# Mutating a minibinder against a bacterial DUF433 domain-containing protein

Target, a bacterial DUF433 domain-containing protein: MTAEAPVIHRDPEILGGTRVFVGTRVPMKTLLDYLEVGDSLDEFLDYFPSVGREQAIAALEMDASKR

Starting minibinder: SEREDFRKLADLVKEIKALFEAGADDPAVQLEIFLKIMDLMPKVRSEKILKVIARAYEIASANPGMSDKELVELFISELSELVKENQ

Folding the sequences together gives this model.
Amino acid sequence: MTAEAPVIHRDPEILGGTRVFVGTRVPMKTLLDYLEVGDSLDEFLDYFPSVGREQAIAALEMDASKR
Amino acid sequence: SEREDFRKLADLVKEIKALFEAGADDPAVQLEIFLKIMDLMPKVRSEKILKVIARAYEIASANPGMSDKELVELFISELSELVKENQ
């Protein structure tokens, strides 16, 4: 299983190590910001087709666990 | 409001253009510009602004060789054009 493939990563050569969704240049924080201003997850995924639904859900779970 | 969101965007564009002119090749300046763009995100609700930001990220995602300088340049270009379109 399965969920051990990373969904978020940092590269110190890219934007000072900003956490992005693997396979994209989309920051994890961008998902949180879009939701905070009132967009749904479905609307976010429409804006960012490069981000998978499962990637986005995993990132939200990671953020919730840090609280 | 949409008008207030575009005022915030116009102020940001003026600021990041000045930073880019002063030090476009400096990675610290490139990062500062990017962080200022990210800081705008939770302060605006305009669908037009959110779509342009998303488009820039999607272009960058499709072009993994794009440098930080090129990404910041793309944002400045796209956001500047949006400001002009909404004056």

Every structure and outcome here comes from computational prediction, with nothing measured in a lab.

## Step 1: P to N at position 42, D to T at position 68

Computed binding goes down sharply, so the starting design remains the incumbent. Binder D68 lies against target I14 and L15 and hydrogen-bonds to the L15 backbone, whereas threonine only grazes that loop. Binder N42 also loses proline's packing on target D33. Either loss could be responsible.

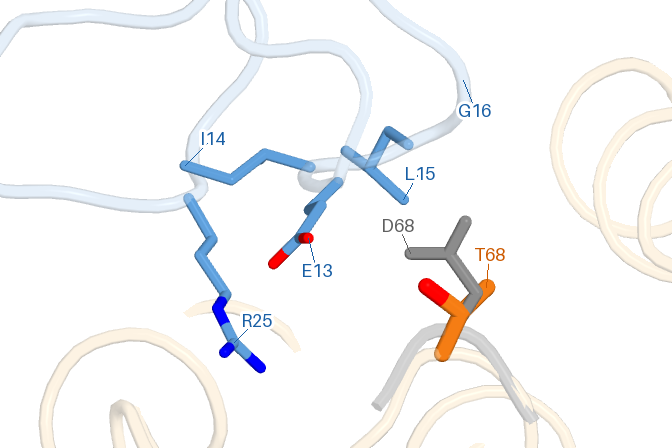
D to T at position 68, with the old side chain gray, the new one orange, and target residues including I14 and L15 blue. Here and below, any dashes link polar atoms that lie close in one sampled model; the text follows the consensus of the predictions, so the two can differ.

## Step 2: F to N at position 34, K to I at 51, E to D at 58, S to F at 61

This set is predicted to be strongly deleterious. No reliable pose emerges, so explanations are tentative. Aspartate may be too short to keep binder E58's hydrogen bonds to target S50, and phenylalanine may crowd target T24 and R25 where serine fits.

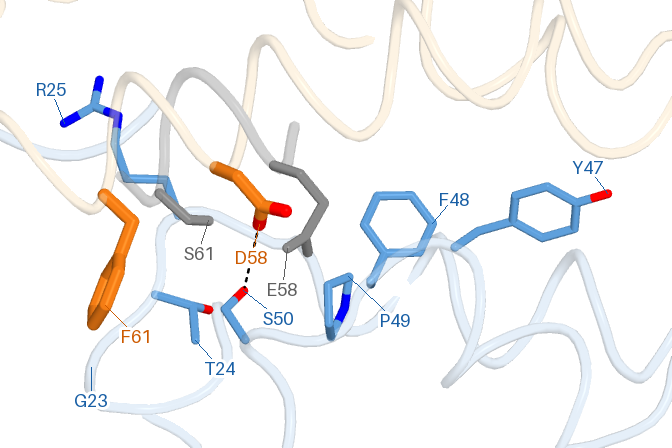
E to D at position 58 and S to F at 61, near target T24, R25 and S50.

## Step 3: F to Q at position 34, I to Y at position 53

The pair is predicted to be neutral and is not kept. Binder Y53 gains a hydrogen bond to target T30 and packs against F48. However, binder Q34 loses target T18, and binder M41 loses target D33 and Y34, so the gains and losses may cancel.

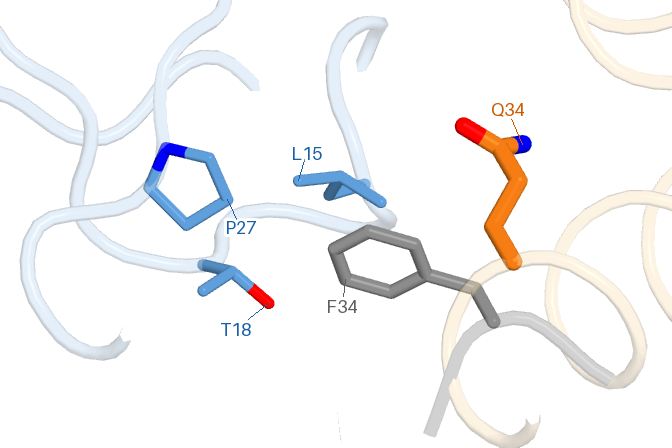
F to Q at position 34, beside target L15, T18 and P27.

## Step 4: F to L at position 34, L to K at position 50

Computed binding goes up, and this becomes the incumbent. On binder helix 3, K50 keeps leucine's contacts with target Y34, adds packing on Y47 and forms a salt bridge with target D39. Lysine plausibly suits the site because its hydrocarbon stem can lie along aromatic rings while its charged tip reaches the acid. Binder L34 still covers target L15, and neither mutation is tested alone.

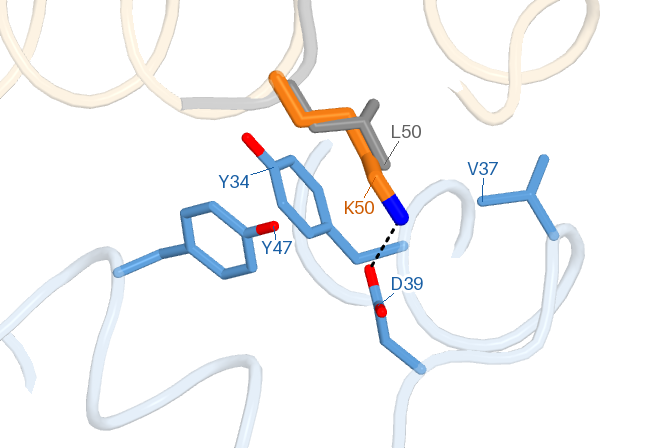
L to K at position 50, among target Y34, D39 and Y47.

## Step 5: M to Y at position 38, P to W at position 42

Together these send computed binding far down. Both new rings on binder helix 2 reach target D33, but binder M38's packing on target T18, P27 and K29 disappears. Binder L34 and M41 lose contacts too, suggesting that the extra bulk unseats the helix.

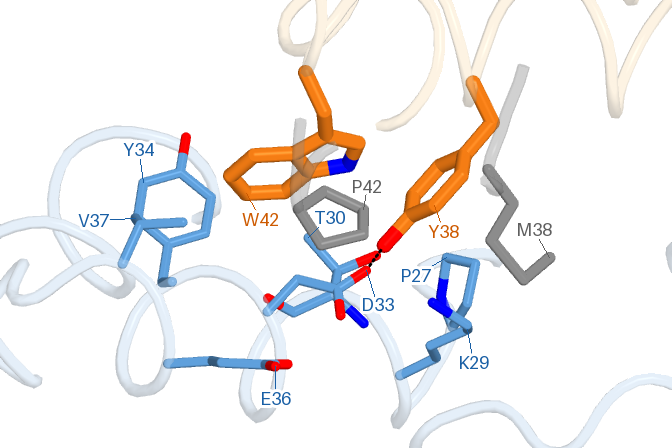
M to Y at position 38 and P to W at 42, near target T30, D33 and Y34.

## Step 6: L to Q at position 34, Y to K at position 57

The predicted effect is severely deleterious, with no dependable model of the complex. Binder Q34 is tolerated in step 3, albeit with a different partner mutation, so suspicion falls on K57. It puts a charge where a ring rests against the nonpolar target residues P27 and F48.

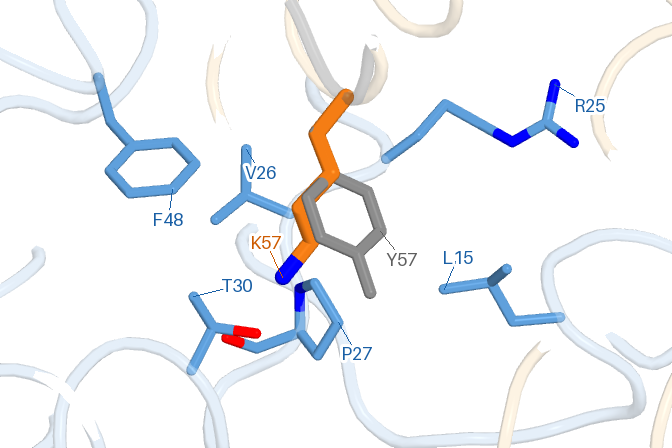
Y to K at position 57, overlaid on the earlier design's pose, near target P27 and F48.

## Step 7: P to A at position 42, K to Q at 50, A to G at 54, D to N at 68

Computed binding goes down steeply, and the binder's placement is uncertain. The incumbent's K50 and D68 form salt bridges with target D39 and R25, respectively, which neutral amides cannot reproduce. Glycine also removes the methyl group facing target Y47 and F48 and may loosen helix 3.

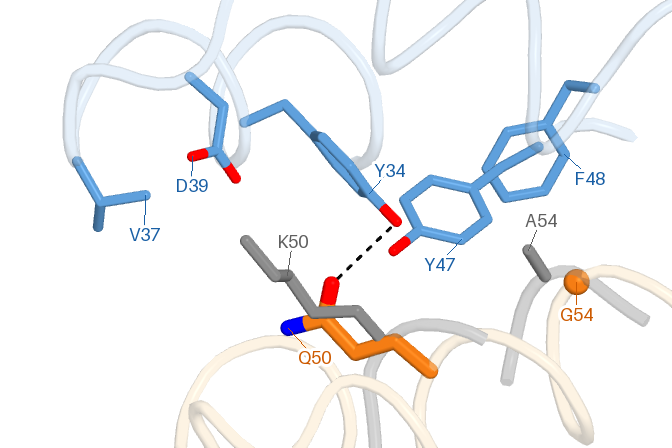
K to Q at position 50 and A to G at 54, near target D39, Y47 and F48.

## Step 8: K to Y at position 51, L to Y at position 71

These mutations are predicted to be deleterious. Both tyrosines only skim the target, like the residues they replace. The cost may be indirect, since binder D68 loses its hydrogen bonds to the backbone of target L15 and G16.

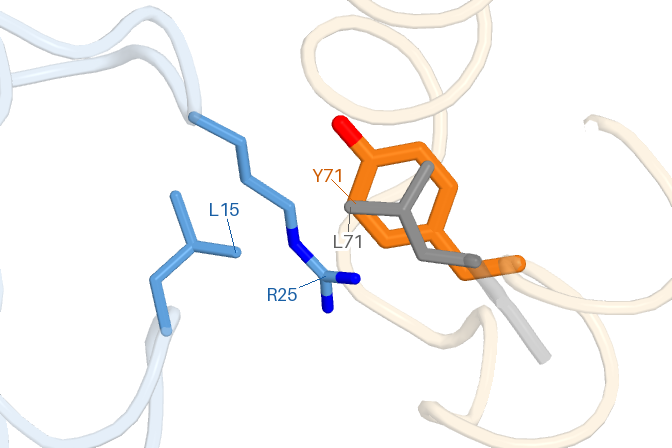
L to Y at position 71, beside target L15 and R25.

## Step 9: L to I at position 31, L to F at 34, M to A at 38, E to V at 58

Computed binding ends up far below the incumbent's. Binder F34 touches more of the target, but A38 is too short to replace methionine's packing. Binder V58 retains only target P49, giving up F48 and the hydrogen bonds to S50. Those losses probably outweigh the gain.

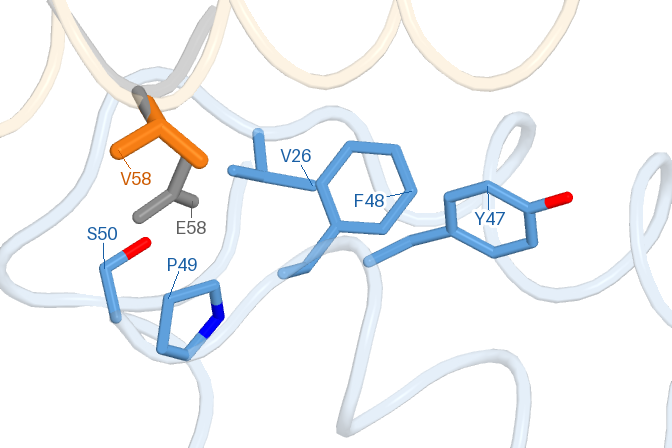
E to V at position 58, facing target F48, P49 and S50.

## Step 10: M to H at position 41, K to P at 50, K to I at 51, M to L at 66

This combination is predicted to be highly deleterious, although many contacts survive. Binder P50 cannot form the salt bridge to target D39 and may strain helix 3, since proline lacks a backbone NH. Binder H41 trades target D33 for V37.

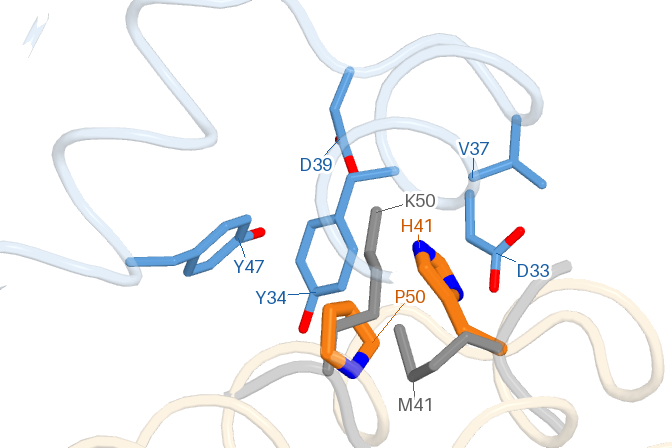
K to P at position 50 and M to H at 41, near target Y34, V37 and D39.

## Step 11: E to R at position 47, K to W at position 50

The pair is predicted to be beneficial, and both mutations carry forward. Binder W50 gives up the bridge to target D39 but spreads across T30, D33, Y34, V37, Y47 and F48. Binder R47 forms a new salt bridge with target E43. The gain could come from broader packing, the new charge pair or both.

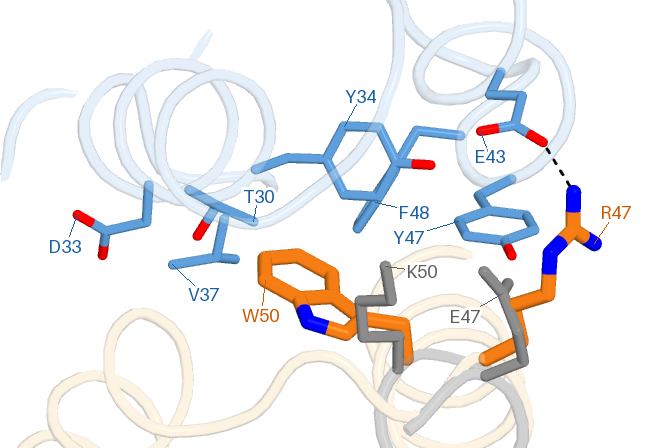
K to W at position 50 and E to R at 47, with target Y34, E43, Y47 and F48.

## Step 12: P to H at position 42, E to F at position 58

Computed binding goes down heavily, leaving no trustworthy pose to inspect. Phenylalanine's side chain cannot make binder E58's hydrogen bonds to target S50, and histidine may fit poorly against target D33.

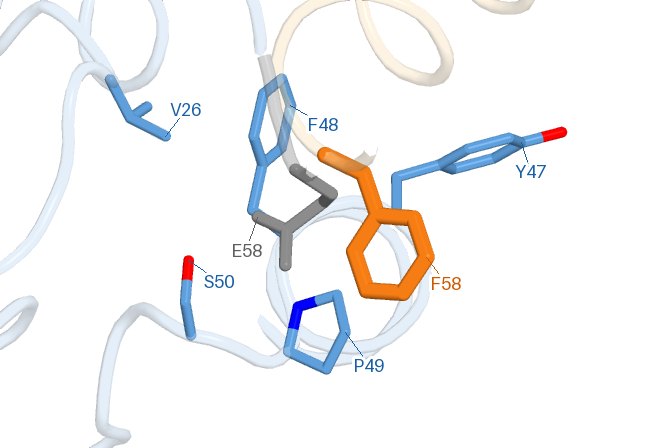
E to F at position 58, near target F48, P49 and S50.

## Step 13: R to L at position 45, E to R at position 58

The prediction is again strongly deleterious. Binder R58 keeps target P49 but loses F48 and S50, so a long polar side chain is apparently not enough. Binder L45 still touches target V37 but cannot hydrogen-bond to its backbone as arginine does.

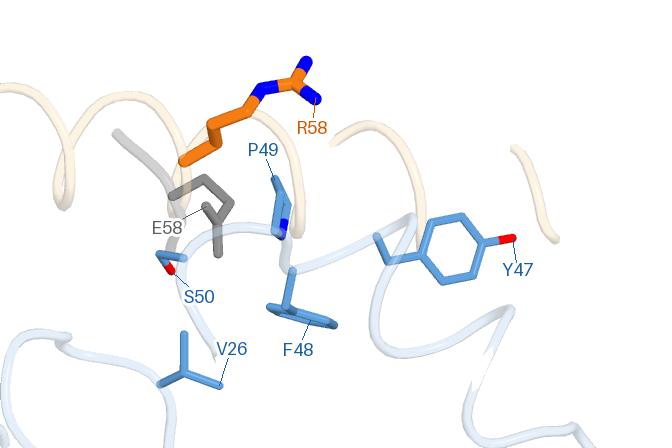
E to R at position 58, beside target F48, P49 and S50.

## Step 14: M to Q at position 41, R to K at 47, W to K at 50, Y to F at 57

Computed binding goes up, and all four mutations enter the incumbent. Binder K50 regains its salt bridge to target D39, which binder R45 now joins. Binder Q41 packs against target Y34, and binder F57 adds target L15 while keeping P27 and F48. These gains seem to outweigh losing tryptophan's broad packing and the bridge to target E43, but they do not show that lysine alone beats tryptophan.

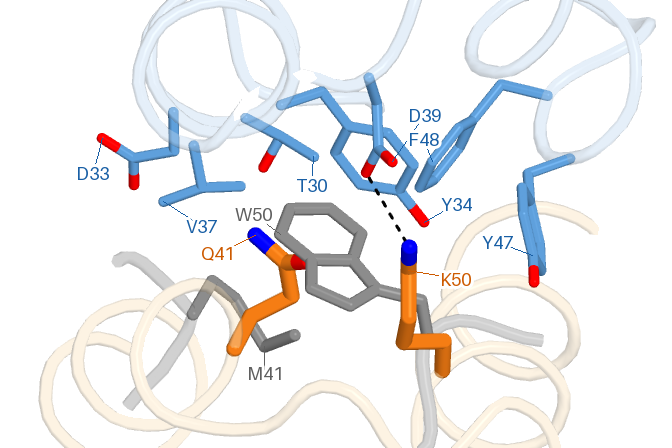
W to K at position 50 and M to Q at 41, among target Y34, D39 and Y47.

## Step 15: L to P at position 34, R to W at 45, A to R at 54, A to V at 60

Here computed binding goes down by a wide margin. Binder R54 gains a salt bridge to target D46, but the pose shifts. Binder W45 makes no stable contact where arginine pairs with target D39, and the binder's own D39 loses target K29. Proline may also distort helix 2.

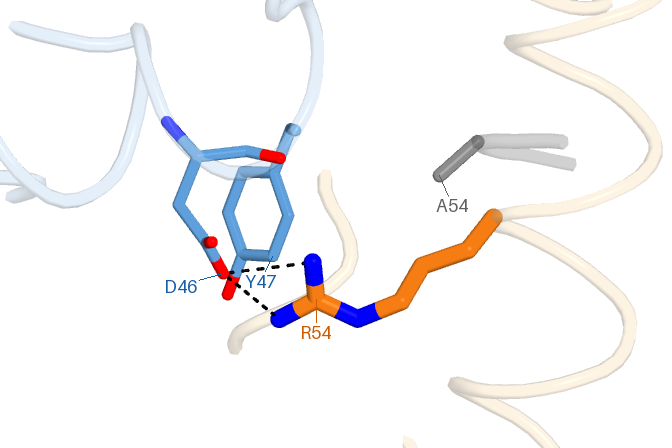
A to R at position 54, near target D46 and Y47, with the old binder overlaid on the new pose.

## Step 16: L to K at position 31, K to R at 51, S to E at 61, M to L at 66

These four are predicted to be very deleterious. Binder K31, R51 and E61 add polar contacts with target G16, D46 and S50, respectively. However, binder L66 loses the backbone hydrogen bond to target R25, packing thins elsewhere, and binder D39 approaches the like-charged target D33. The new bonds apparently cannot compensate.

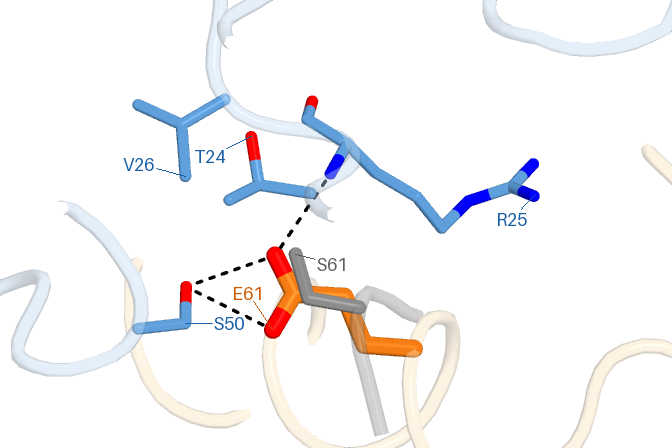
S to E at position 61, near target T24, R25 and S50.

## Step 17: P to L at position 42, R to K at 45, K to P at 50, M to L at 66

Computed binding goes down markedly, and the incumbent stands. Neither binder K45 nor P50 pairs with target D39, a likely cause of the large drop alongside possible helix strain. Binder L42 still meets target D33, and this time binder L66 keeps its backbone bond to target R25.

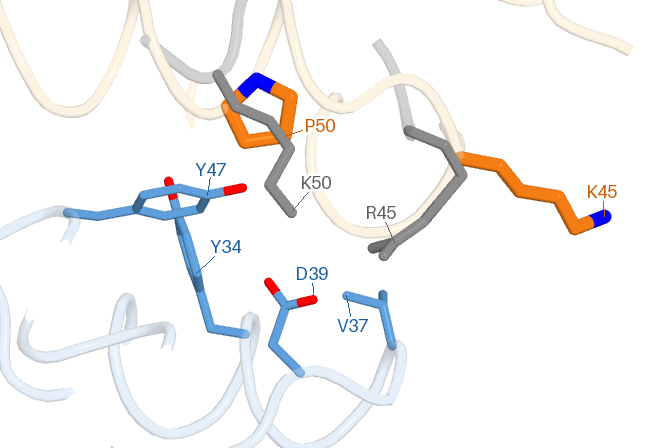
K to P at position 50 and R to K at 45, near target Y34 and D39.

## The best design and what the target wants

The step 14 design is best, with computed binding far above the start. It differs from the starting binder by L34, Q41, K47, K50 and F57.

Final sequence: SEREDFRKLADLVKEIKALFEAGADDPAVQLEILLKIMDLQPKVRSKKIKKVIARAFEIASANPGMSDKELVELFISELSELVKENQ

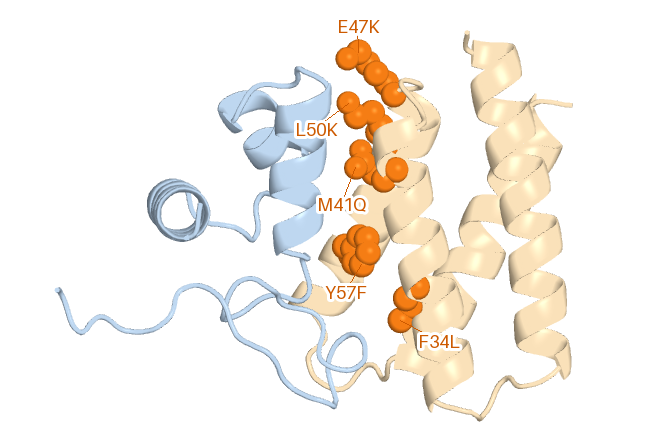
The final complex, with the target pale blue, the binder pale orange and side chains that differ from the start as orange spheres.

Every step combines mutations, so preferences at single positions are inferences. The predictions favor a nonpolar center: an aromatic ring at binder position 57 against target P27 and F48, a small alanine at 54, flexible methionine at 38, and a residue such as leucine at 34 over target L15.

Around that center, they favor binder E58 bonding to target S50, binder S61 and the following loop holding target R25, and binder D68 gripping the backbone of target L15 and G16. Binder position 50 should cover target Y34 and Y47, either with tryptophan or with a lysine that joins binder R45 in pairing with target D39.

Every variant that replaces binder M38, P42, E58 or D68, or puts proline at 34 or 50, has much lower computed binding. The predictions argue against those changes, and new contacts elsewhere do not rescue them.